Q: I have a nanobody and a target, both numbered sequentially along the chains shown, and I want to understand which changes to the nanobody help. What is the target?
Target sequence: MHDIHVANKVYKLVLEYAQKTGLKIVKKVEIDLGSITEHGANISAENLEFNLKMLGRDFFPDDVQINISKVTGSDWKLVSISGD
Starting binder sequence: QVQLVESGGGLVQAGGSLRLSCAASGFTLSTDEVWWYRQAPGKEREWVAAILGRDGATWYADSVKGRFTISRDNAKNTVYLQMNSLKPEDTAVYYCNVLDRRSKNTIHFYWGQGTQVTVSA

Backbone model:
């Protein structure tokens, strides 16, 4: 459960950007993920991707690409979104 | 390469004012959208204001409309956020964000490191 807080923040930001920039379909999301600890555990790229796909199952196409790069630092960044 | 540096944060009493700066290098801000976000501890990141590229149109969240003004100084390649009538609920780290739309079908985002604003009662 506890790793979902970062995923929820990322997902809401993707939705906000898609809405405000006029992207109807988000096909790719690129994220830089630092070392973030929630409830005693580091958030893994794999868990973040899984949670984003779960949160966005009614929004993302089935073949959405969620690319997460581990980076130095202790925060996350939305690097890009792509779509139509 | 794009670099963004926010500055101007600090401690201020309620009712006071601060001016935040977002200075860019590696590109010219006059053609890009610049958004301000803020995030308080334990809270979700909140969009605050935006200035569009060439025409300079500005937009504000309802919570700051009338108190905050976003502007651009092209000579200094810097975007400002003038914050007046500050309230304790404005306490947050403020981030500037550049939206690069030059690529077809892709929006690239650049973020600064943030600057802390603390408003005491």
């Amino acid at each position: 459960m506890h790793d979902i807080h970062v995923a929820n923040k990322v997902y809401k930001l993707v939705l906000e950007y898609a809405q405000k920039t006029g992207l109807k379909i988000v096909k790719k999301v690129e994220i830089d993920l630092g070392s973030i600890t929630e409830h005693g555990a580091n958030i893994s790229a794999e868990n973040l991707e899984f949670n984003l796909k779960m949160l966005g199952r009614d929004f993302f196409p089935d073949d959405v690409q969620i690319n997460i790069s581990k980076v130095t630092g202790s925060d996350w960044k939305l690097v890009s979104i792509s779509g139509d | 390469q794009v670099q963004l540096v926010e500055s101007g944060g600090g401690l201020v009493q309620a009712g006071g004012s601060l001016r935040l700066s977002c200075a860019a290098s590696g590109f010219t801000l006059s053609t890009d959208e610049v958004w301000w976000y803020r995030q308080a501890p334990g809270k979700e990141r909140e969009w605050v204001a935006a200035i569009l590229g060439r025409d300079g149109a500005t937009w504000y969240a309802d919570s700051v409309k009338g108190r905050f003004t976003i502007s651009r100084d092209n000579a200094k390649n810097t975007v400002y956020l003038q914050m007046n009538s500050l309230k304790p609920e404005d306490t947050a780290v403020y981030y500037c964000n550049v939206l690069d739309r030059r690529s077809k079908n892709t929006i690239h985002f650049y973020w600064g490191q943030g600057t802390q604003v603390t408003v005491s009662a």

A: It is HypA from the Parcubacteria group, a metallochaperone that helps deliver nickel during hydrogenase maturation; the sequence may be only one domain. Everything we discuss, structures and outcomes alike, is computed, and nothing has been measured.

Q: Where does the binder sit?

A: On a helix and a neighbouring strand. The helix offers Lys12, Leu13, Glu16, Tyr17, Lys20 and Thr21, with Leu23 in the loop after it. The strand runs from Lys77 to Gly83. In the modelled complex, the binder's CDR3 lies along that strand, with backbone hydrogen bonds from Asn105 to Gly83, Ile107 to Ile81 and Phe109 to Val79. Framework residues Tyr37, Glu44, Trp47 and Trp111 meet the helix, where Glu44 forms a salt bridge with Lys12.

Q: The first step pairs Trp35Ala with Arg101Tyr. Trp35, in CDR1, lies against the target's Tyr17 and Lys20; Arg101, in CDR3, rests on Thr21. Would the pair strengthen how the binder grips the target?

A: No, it is predicted to weaken the grip by a large margin. The model can't place either new side chain with confidence, so there are no new contacts to read. Alanine gives up nearly all of tryptophan's broad aromatic surface, a likely part of the loss, but the edits aren't separated. The template stays as it was.

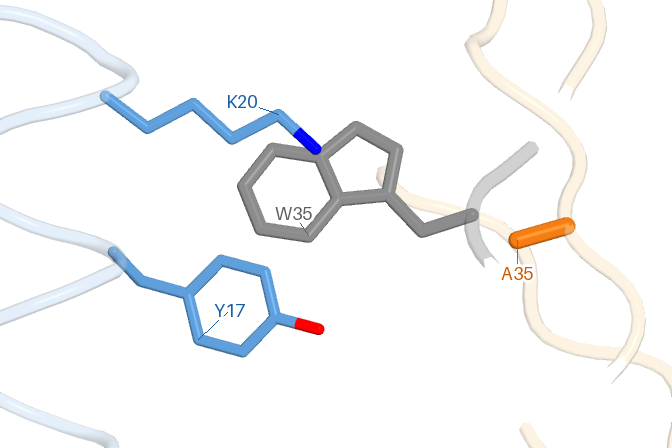
Trp35Ala on the binder, with the old side chain in gray, the new one in orange and the target's Tyr17 and Lys20 in blue. Only one of the repeated predictions is pictured each time, with dashes for its possible hydrogen bonds; a bond that most other predictions lack is treated as absent in the text.

Q: Next come Arg101Gly, Ile107Leu and Phe109Trp together. Ile107 touches Thr21 and Leu23, while Phe109 covers Tyr17, Leu78, Val79, Ser80 and Ile81. Might this variant be expected to bind the target more poorly?

A: No; predicted binding is about the same, so the template is kept. Trp109 holds all of Phe109's contacts, and Leu107 keeps its backbone bond while touching Tyr17, Thr21 and Ile81. Gly101 makes no lasting contact. The whole pose shifts: Trp35 leaves Tyr17 and Lys20, and Tyr37 loses its hydrogen bond to Glu16, but Glu33 gains one to Tyr17 and Glu44 now pairs with Lys9. Those gains and losses may roughly cancel.

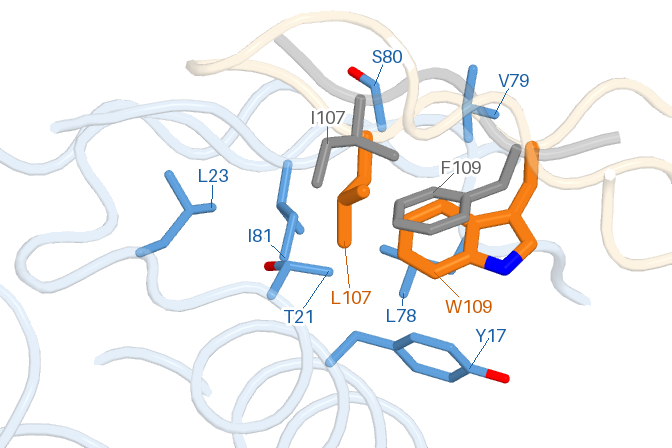
Ile107Leu and Phe109Trp beside the target's Tyr17, Thr21, Leu23, Leu78, Val79, Ser80 and Ile81.

Q: My supervisor wants this one checked: Ile107Tyr with Phe109Trp. Ile107 is the residue on Thr21 and Leu23, and Phe109 the one spanning Tyr17 and the strand. Is that a better binder than the template?

A: No, it is predicted to be a much poorer one, and the template stands. Neither new side chain has a trustworthy position. Trp109 was tolerated in the previous step, so suspicion leans towards Tyr107, which is bulkier and more polar than isoleucine. That is only an inference, since Arg101 also differed there.

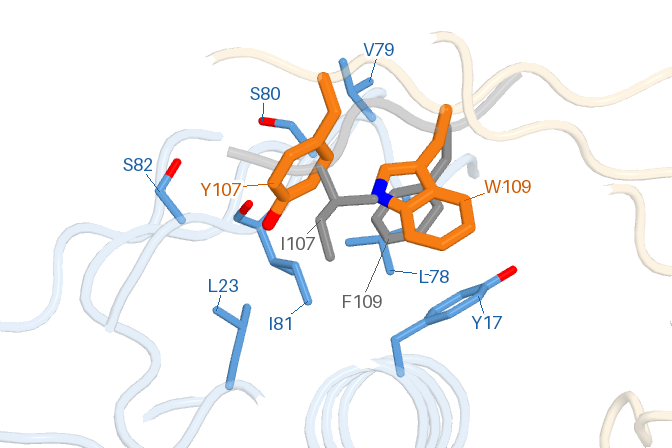
Ile107Tyr and Phe109Trp, laid onto the earlier design's pose, near the target's Tyr17, Leu23, Leu78, Val79, Ser80, Ile81 and Ser82.

Q: How would you characterise the impact of Leu99Trp plus Phe109Met on the bound state? Leu99, in CDR3, packs against Tyr17, which Phe109 also touches.

A: The bound state is predicted to be strongly destabilised, so neither edit is kept. The modelled positions are too uncertain to show what replaces the old contacts. Methionine lacks phenylalanine's flat ring, which may matter beside Tyr17, though the larger Trp99 could equally be at fault.

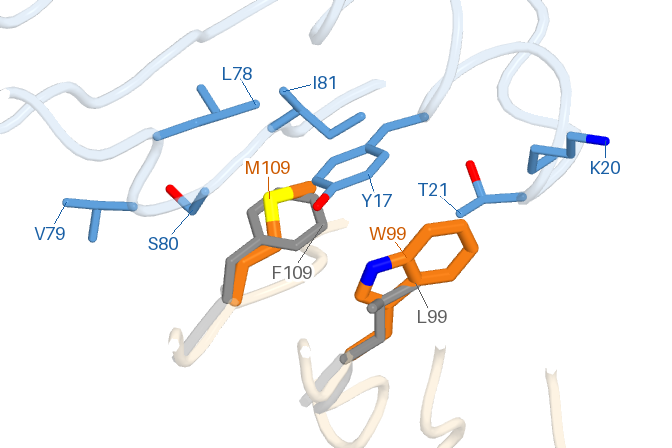
Leu99Trp and Phe109Met with the target's Tyr17, Lys20, Thr21, Leu78, Val79, Ser80 and Ile81.

Q: Now Asn97Tyr and Phe109Val. Asn97, in CDR3, hydrogen-bonds to Tyr17, and Phe109 has its usual span. If these were the only differences from the template, would binding remain the same?

A: No, it would be expected to fall sharply, and the template is unchanged. Neither new residue is placed reliably. Valine is much smaller than phenylalanine and has no ring, so it probably covers less of the target; what Tyr97 contributes can't be told.

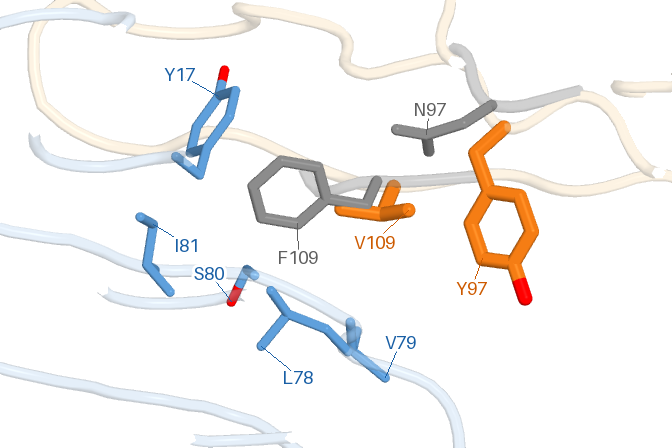
Asn97Tyr and Phe109Val near the target's Tyr17, Leu78, Val79, Ser80 and Ile81.

Q: Would ordering Arg101His, Ile107Leu and Phe109Val give me a better binder than I have now? Those positions hold the contacts to Thr21, to Thr21 and Leu23, and to Tyr17 and the strand.

A: No, a much worse binder is predicted, and nothing carries forward. The new contacts can't be read with any confidence. Leu107 was present in a variant that held its own, so the small Val109 or the change from arginine to histidine looks the likelier problem, without proof of which.

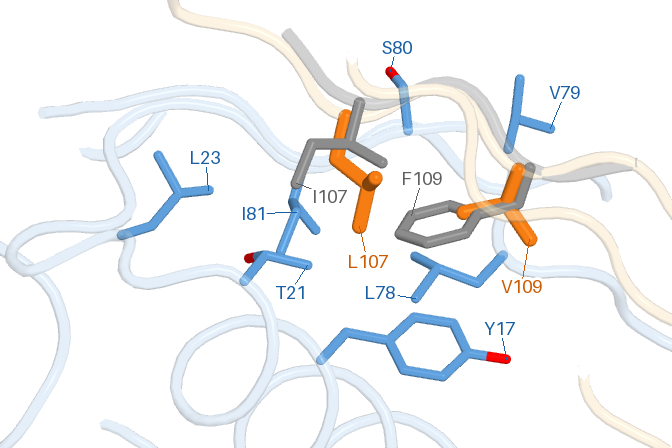
Arg101His is part of this variant; shown are Ile107Leu and Phe109Val with the target's Tyr17, Thr21, Leu23, Leu78, Val79, Ser80 and Ile81.

Q: What about Leu99Phe with Phe109Tyr? Leu99 packs on Tyr17, and Phe109 on Tyr17 and the strand. Would it strengthen the grip?

A: No, it is predicted to weaken it greatly, leaving the template in place. Again the side chains have no dependable placement. Tyr109 keeps a ring but adds a polar hydroxyl, which may suit the greasy part of this surface less well. Phe99 is also bulkier than leucine, and the two effects can't be split.

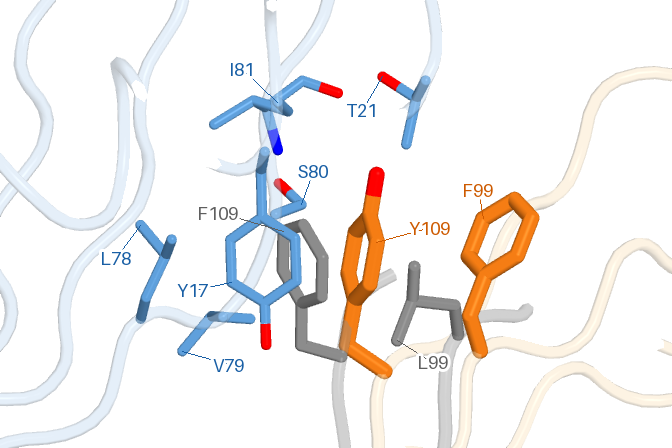
Leu99Phe and Phe109Tyr, laid onto the earlier design's pose, with the target's Tyr17, Thr21, Leu78, Val79, Ser80 and Ile81.

Q: Thr106His and Phe109Val come next. Thr106, in CDR3, both hydrogen-bonds to and packs against Ser82. Might this variant be expected to bind more poorly?

A: Yes, plainly poorer binding is predicted, so the template remains. This time the pose is readable. His106 keeps the hydrogen bond to Ser82 but not the packing. Val109 keeps its backbone bond and still reaches Tyr17, Leu78 and Val79, but loses Ser80 and Ile81. Trp111 gains Leu13, while Trp35 loses Tyr17. The shorter reach of valine is a reasonable partial explanation.

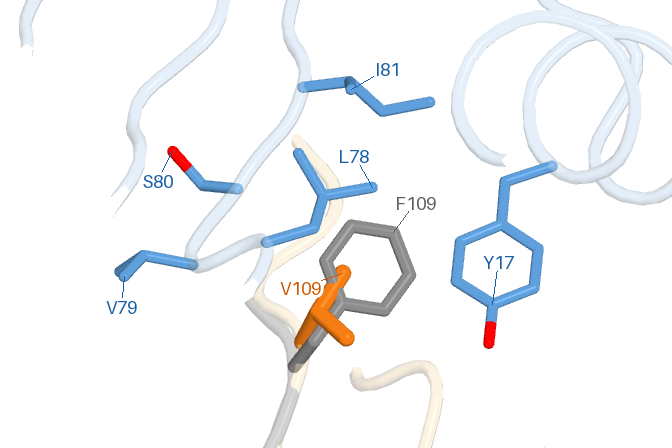
Phe109Val beside the target's Tyr17, Leu78, Val79, Ser80 and Ile81.

Q: Another one for my supervisor: Asp32Leu with Asn105Gly. Asp32, in CDR1, has no lasting target contact, and Asn105 makes a backbone bond to Gly83. Is this a better binder than the template?

A: Yes, it is predicted to be far better, and it becomes the new template, carrying Leu32 and Gly105. Gly105 keeps the backbone bond, which needs no side chain, and Leu32 still touches nothing steadily. Ile107 now meets Ile81, and Trp111 meets Leu13. These modest additions don't fully explain so large a gain, and neither edit can be credited alone.

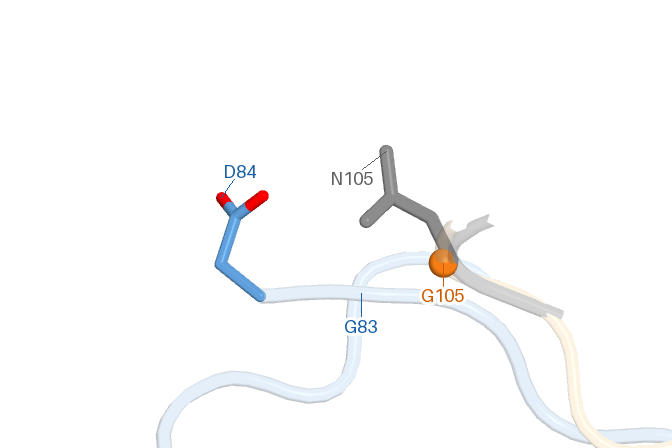
Asn105Gly at the target's Gly83 and Asp84.

Q: On that new template, how would you characterise the impact of Leu99Glu plus Phe109Val? Leu99 still packs on Tyr17, and Phe109 on Tyr17, Leu78, Ser80 and Ile81.

A: The bound state is predicted to be heavily destabilised, and the template holds. No reliable contacts can be read for either newcomer. Glutamate puts a charge where a greasy side chain met an aromatic ring, a probable handicap, but Val109 also gives up a ring.

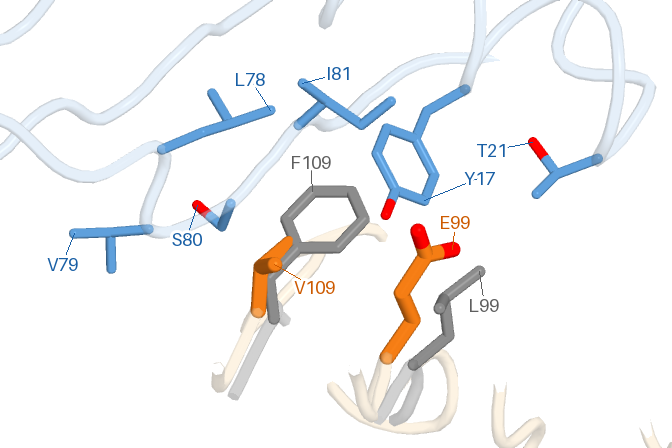
Leu99Glu and Phe109Val, laid onto the earlier design's pose, with the target's Tyr17, Thr21, Leu78, Val79, Ser80 and Ile81.

Q: Take Arg101Thr and Gly105Phe. Arg101 now packs on Thr21 and hydrogen-bonds to its backbone; Gly105 has the backbone bond to Gly83. Would binding remain the same?

A: No, it would be expected to drop a long way, so both edits are discarded. Phe105 retains the bond to Gly83, but Thr101 has no steady contact. Threonine is shorter and uncharged, so losing arginine's hold on Thr21 is a plausible cause. Small gains by Thr106 on Ser82 and Phe109 on Val79 don't compensate.

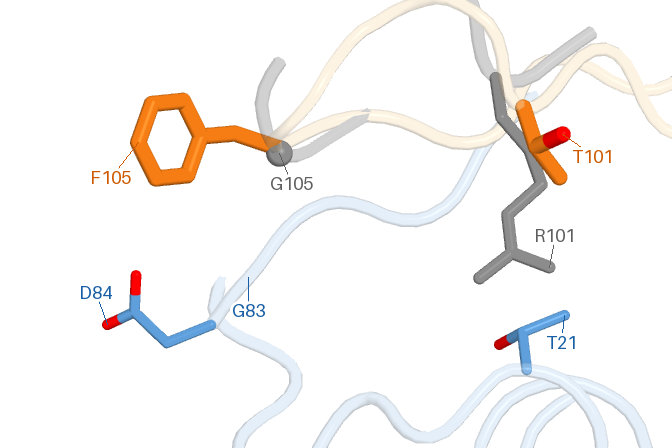
Arg101Thr and Gly105Phe near the target's Thr21, Gly83 and Asp84.

Q: Would ordering Gly105Lys, Ile107Leu and Phe109Leu give me a better binder? Ile107 currently touches Thr21 and Ile81; the other two contacts are as before.

A: No, a worse binder is predicted, by a clear margin, and the template stays. Yet Lys105 looks attractive: it keeps the backbone bond, packs on Gly83 and forms a salt bridge with Asp84. Leu107 adds Tyr17. Leu109, however, keeps Tyr17 and Leu78 but loses Ser80 and Ile81, and His108 leaves Ser80. The lost ring at 109 may outweigh the added charge pair.

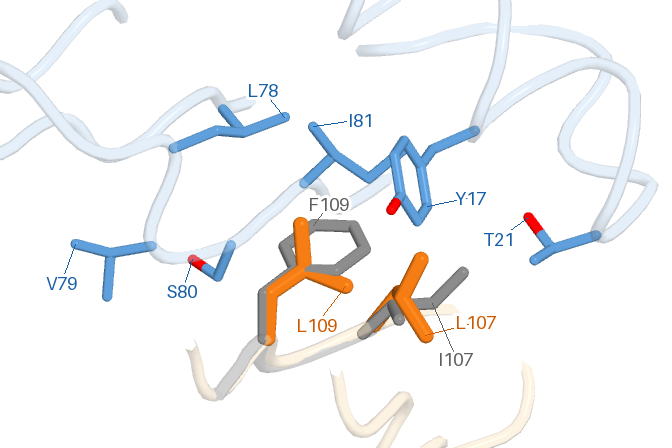
Ile107Leu and Phe109Leu with the target's Tyr17, Thr21, Leu78, Val79, Ser80 and Ile81.

Q: A smaller change at that spot, then: Gly105Ala, along with Phe109Val. Gly105 has its backbone bond, and Phe109 its contacts on Tyr17, Leu78, Ser80 and Ile81. Would this strengthen the grip?

A: No, the prediction is a far weaker grip, and neither edit is adopted. Ala105 keeps the bond to Gly83. Val109 keeps its own backbone bond but packs only on Tyr17, and Trp111 lets go of Tyr17. Valine's small size fits that loss of coverage, though alanine's share is unknown.

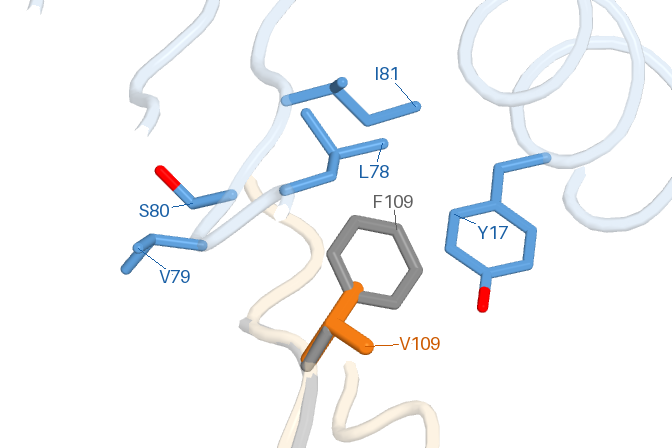
Phe109Val near the target's Tyr17, Leu78, Val79, Ser80 and Ile81.

Q: Consider Thr31Gly with Thr106Phe. Thr31, in CDR1, has no steady contact, and Thr106 hydrogen-bonds to Ser82. Might it bind more poorly?

A: No; it is predicted to bind better, and Gly31 and Phe106 join the template. Phe106 trades the hydrogen bond for packing on Ser80 and Ser82. Trp35 gains Thr21 and Trp111 gains Leu78, while His108 loses most of its touch on Ser80. The wider packing may help, but the edits came together.

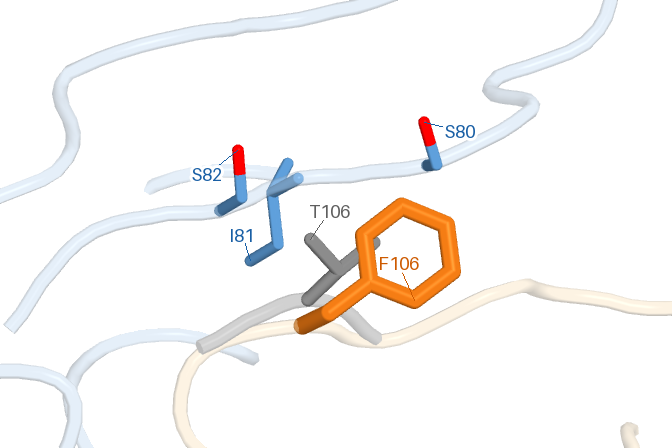
Thr106Phe at the target's Ser80, Ile81 and Ser82.

Q: My supervisor asks about Gly105Asn with His108Asn. Gly105 bonds to Gly83 through its backbone, and His108, in CDR3, only grazes Val79 and Ser80. Better than the template?

A: No, much poorer by prediction, so the template is untouched. The new side chains can't be located confidently, and the contacts offer no explanation. Asn105 is the starting residue, here returned to an otherwise changed binder.

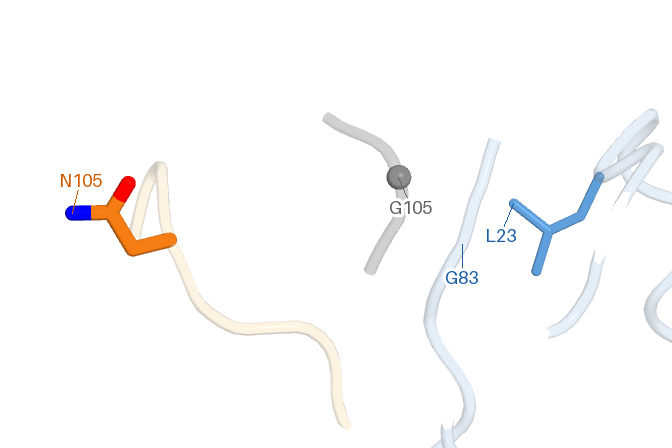
Gly105Asn, laid onto the earlier design's pose, near the target's Leu23 and Gly83.

Q: How would you characterise the impact of Asn97Asp, Asp100Glu and Phe106Thr? Asn97 hydrogen-bonds to and packs on Tyr17, Asp100 in CDR3 has no steady contact, and Phe106 packs on Ser80 and Ser82.

A: The bound state is predicted to be stabilised, and all three edits enter the template. Asp97 keeps both contacts with Tyr17, Glu100 still touches nothing steadily, and Thr106 restores the hydrogen bond to Ser82. Trp35 loses Thr21. The contacts don't account for the gain, so no single edit earns the credit.

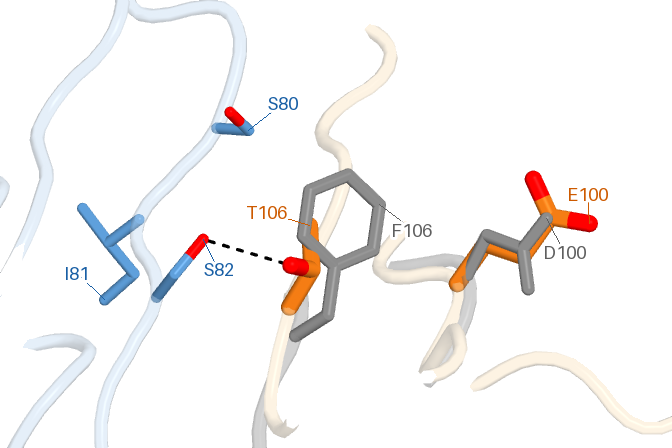
Asp100Glu and Phe106Thr with the target's Ser80, Ile81 and Ser82.

Q: If Arg101Thr, Gly105Asn and His108Met were the only differences from this template, would binding hold? Arg101 grips Thr21, Gly105 bonds to Gly83, and His108 grazes Val79 and Ser80.

A: No, a large decrease is predicted, and the template is retained. Asn105 keeps the backbone bond and adds one from its side chain to Gly83's backbone. Met108 packs on Ser80, and Phe109 gains Val79. But Thr101 has no steady contact, and Asp97 no longer packs on Tyr17. Losing arginine's longer, charged side chain again looks costly.

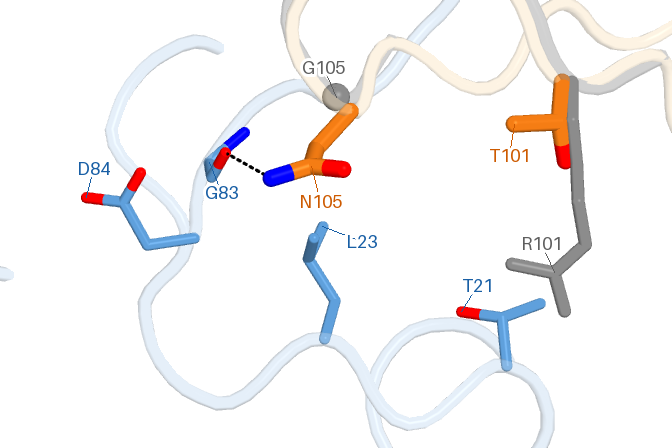
Arg101Thr and Gly105Asn near the target's Thr21, Leu23, Gly83 and Asp84.

Q: Would ordering Asp97Asn with Gly105Asn give me a better binder? Asp97 bonds to and packs on Tyr17; Gly105 has only its backbone bond.

A: No, a far worse binder is predicted, and the template stays. Asn97 keeps the hydrogen bond to Tyr17 but not the packing. Asn105 gains packing on Gly83 and a side-chain bond to its backbone, while Trp111 loses Leu78. The added contacts at 105 evidently don't rescue the variant; why the drop is so large isn't clear from the contacts.

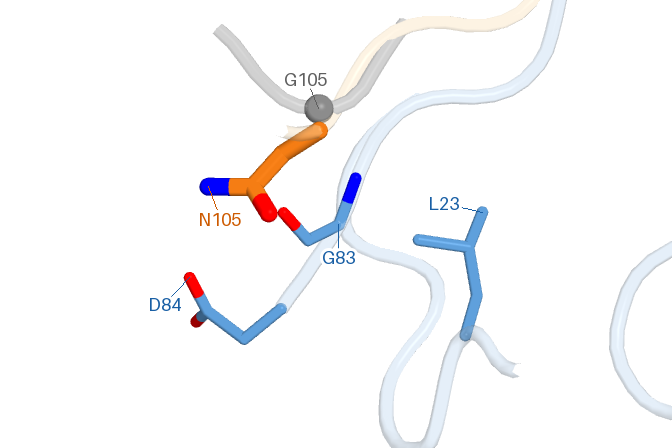
Gly105Asn at the target's Leu23, Gly83 and Asp84.

Q: So which design comes out best overall?

A: The current template, predicted to be far better than the start. It carries Thr31Gly, Asp32Leu, Asn97Asp, Asp100Glu and Asn105Gly; position 106 is back to threonine.
Final binder sequence: QVQLVESGGGLVQAGGSLRLSCAASGFTLSGLEVWWYRQAPGKEREWVAAILGRDGATWYADSVKGRFTISRDNAKNTVYLQMNSLKPEDTAVYYCDVLERRSKGTIHFYWGQGTQVTVSA

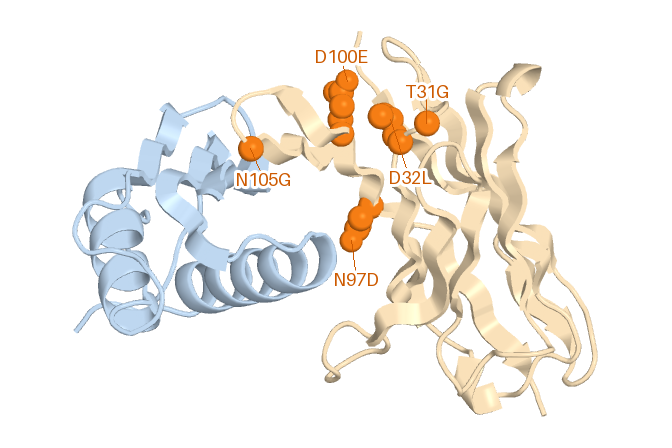
The whole final complex, with the target in pale blue, the binder in pale orange and the side chains that differ from the start as orange spheres.

Q: What does this target want from a binder?

A: The predictions favor a CDR3 that lines the strand with backbone bonds to Val79, Ile81 and Gly83, plus greasy and aromatic side chains around Tyr17. Position 109 wants a large aromatic: phenylalanine is the safest choice, and tryptophan held level in one combination. Variants with valine, leucine, methionine or tyrosine there all fell, though always alongside other edits. At 107, keep a greasy residue; isoleucine is favored, and leucine was tolerated once.

Q: And the other positions?

A: Keep leucine at 99, since tryptophan, phenylalanine and glutamate all appeared in losing variants, though 109 changed each time. Arginine at 101 suits Thr21; threonine lost that contact twice, and only glycine, in a shifted pose, broke even. At 97, a small polar residue can bond to Tyr17, with aspartate in the best design. Position 106 accepts threonine or phenylalanine. Trp35 and Trp111 supply aromatic cover, and Glu44 pairs with Lys12, but only Trp35 was ever changed, and never alone.

Q: What should I avoid?

A: Filling position 105 in the improved binder. Phenylalanine, lysine, alanine and asparagine all came with predicted losses, even when they added contacts, although other edits were always present. More broadly, don't judge a variant by its contact list alone: an extra salt bridge or hydrogen bond at the strand's end didn't make up for what was lost elsewhere.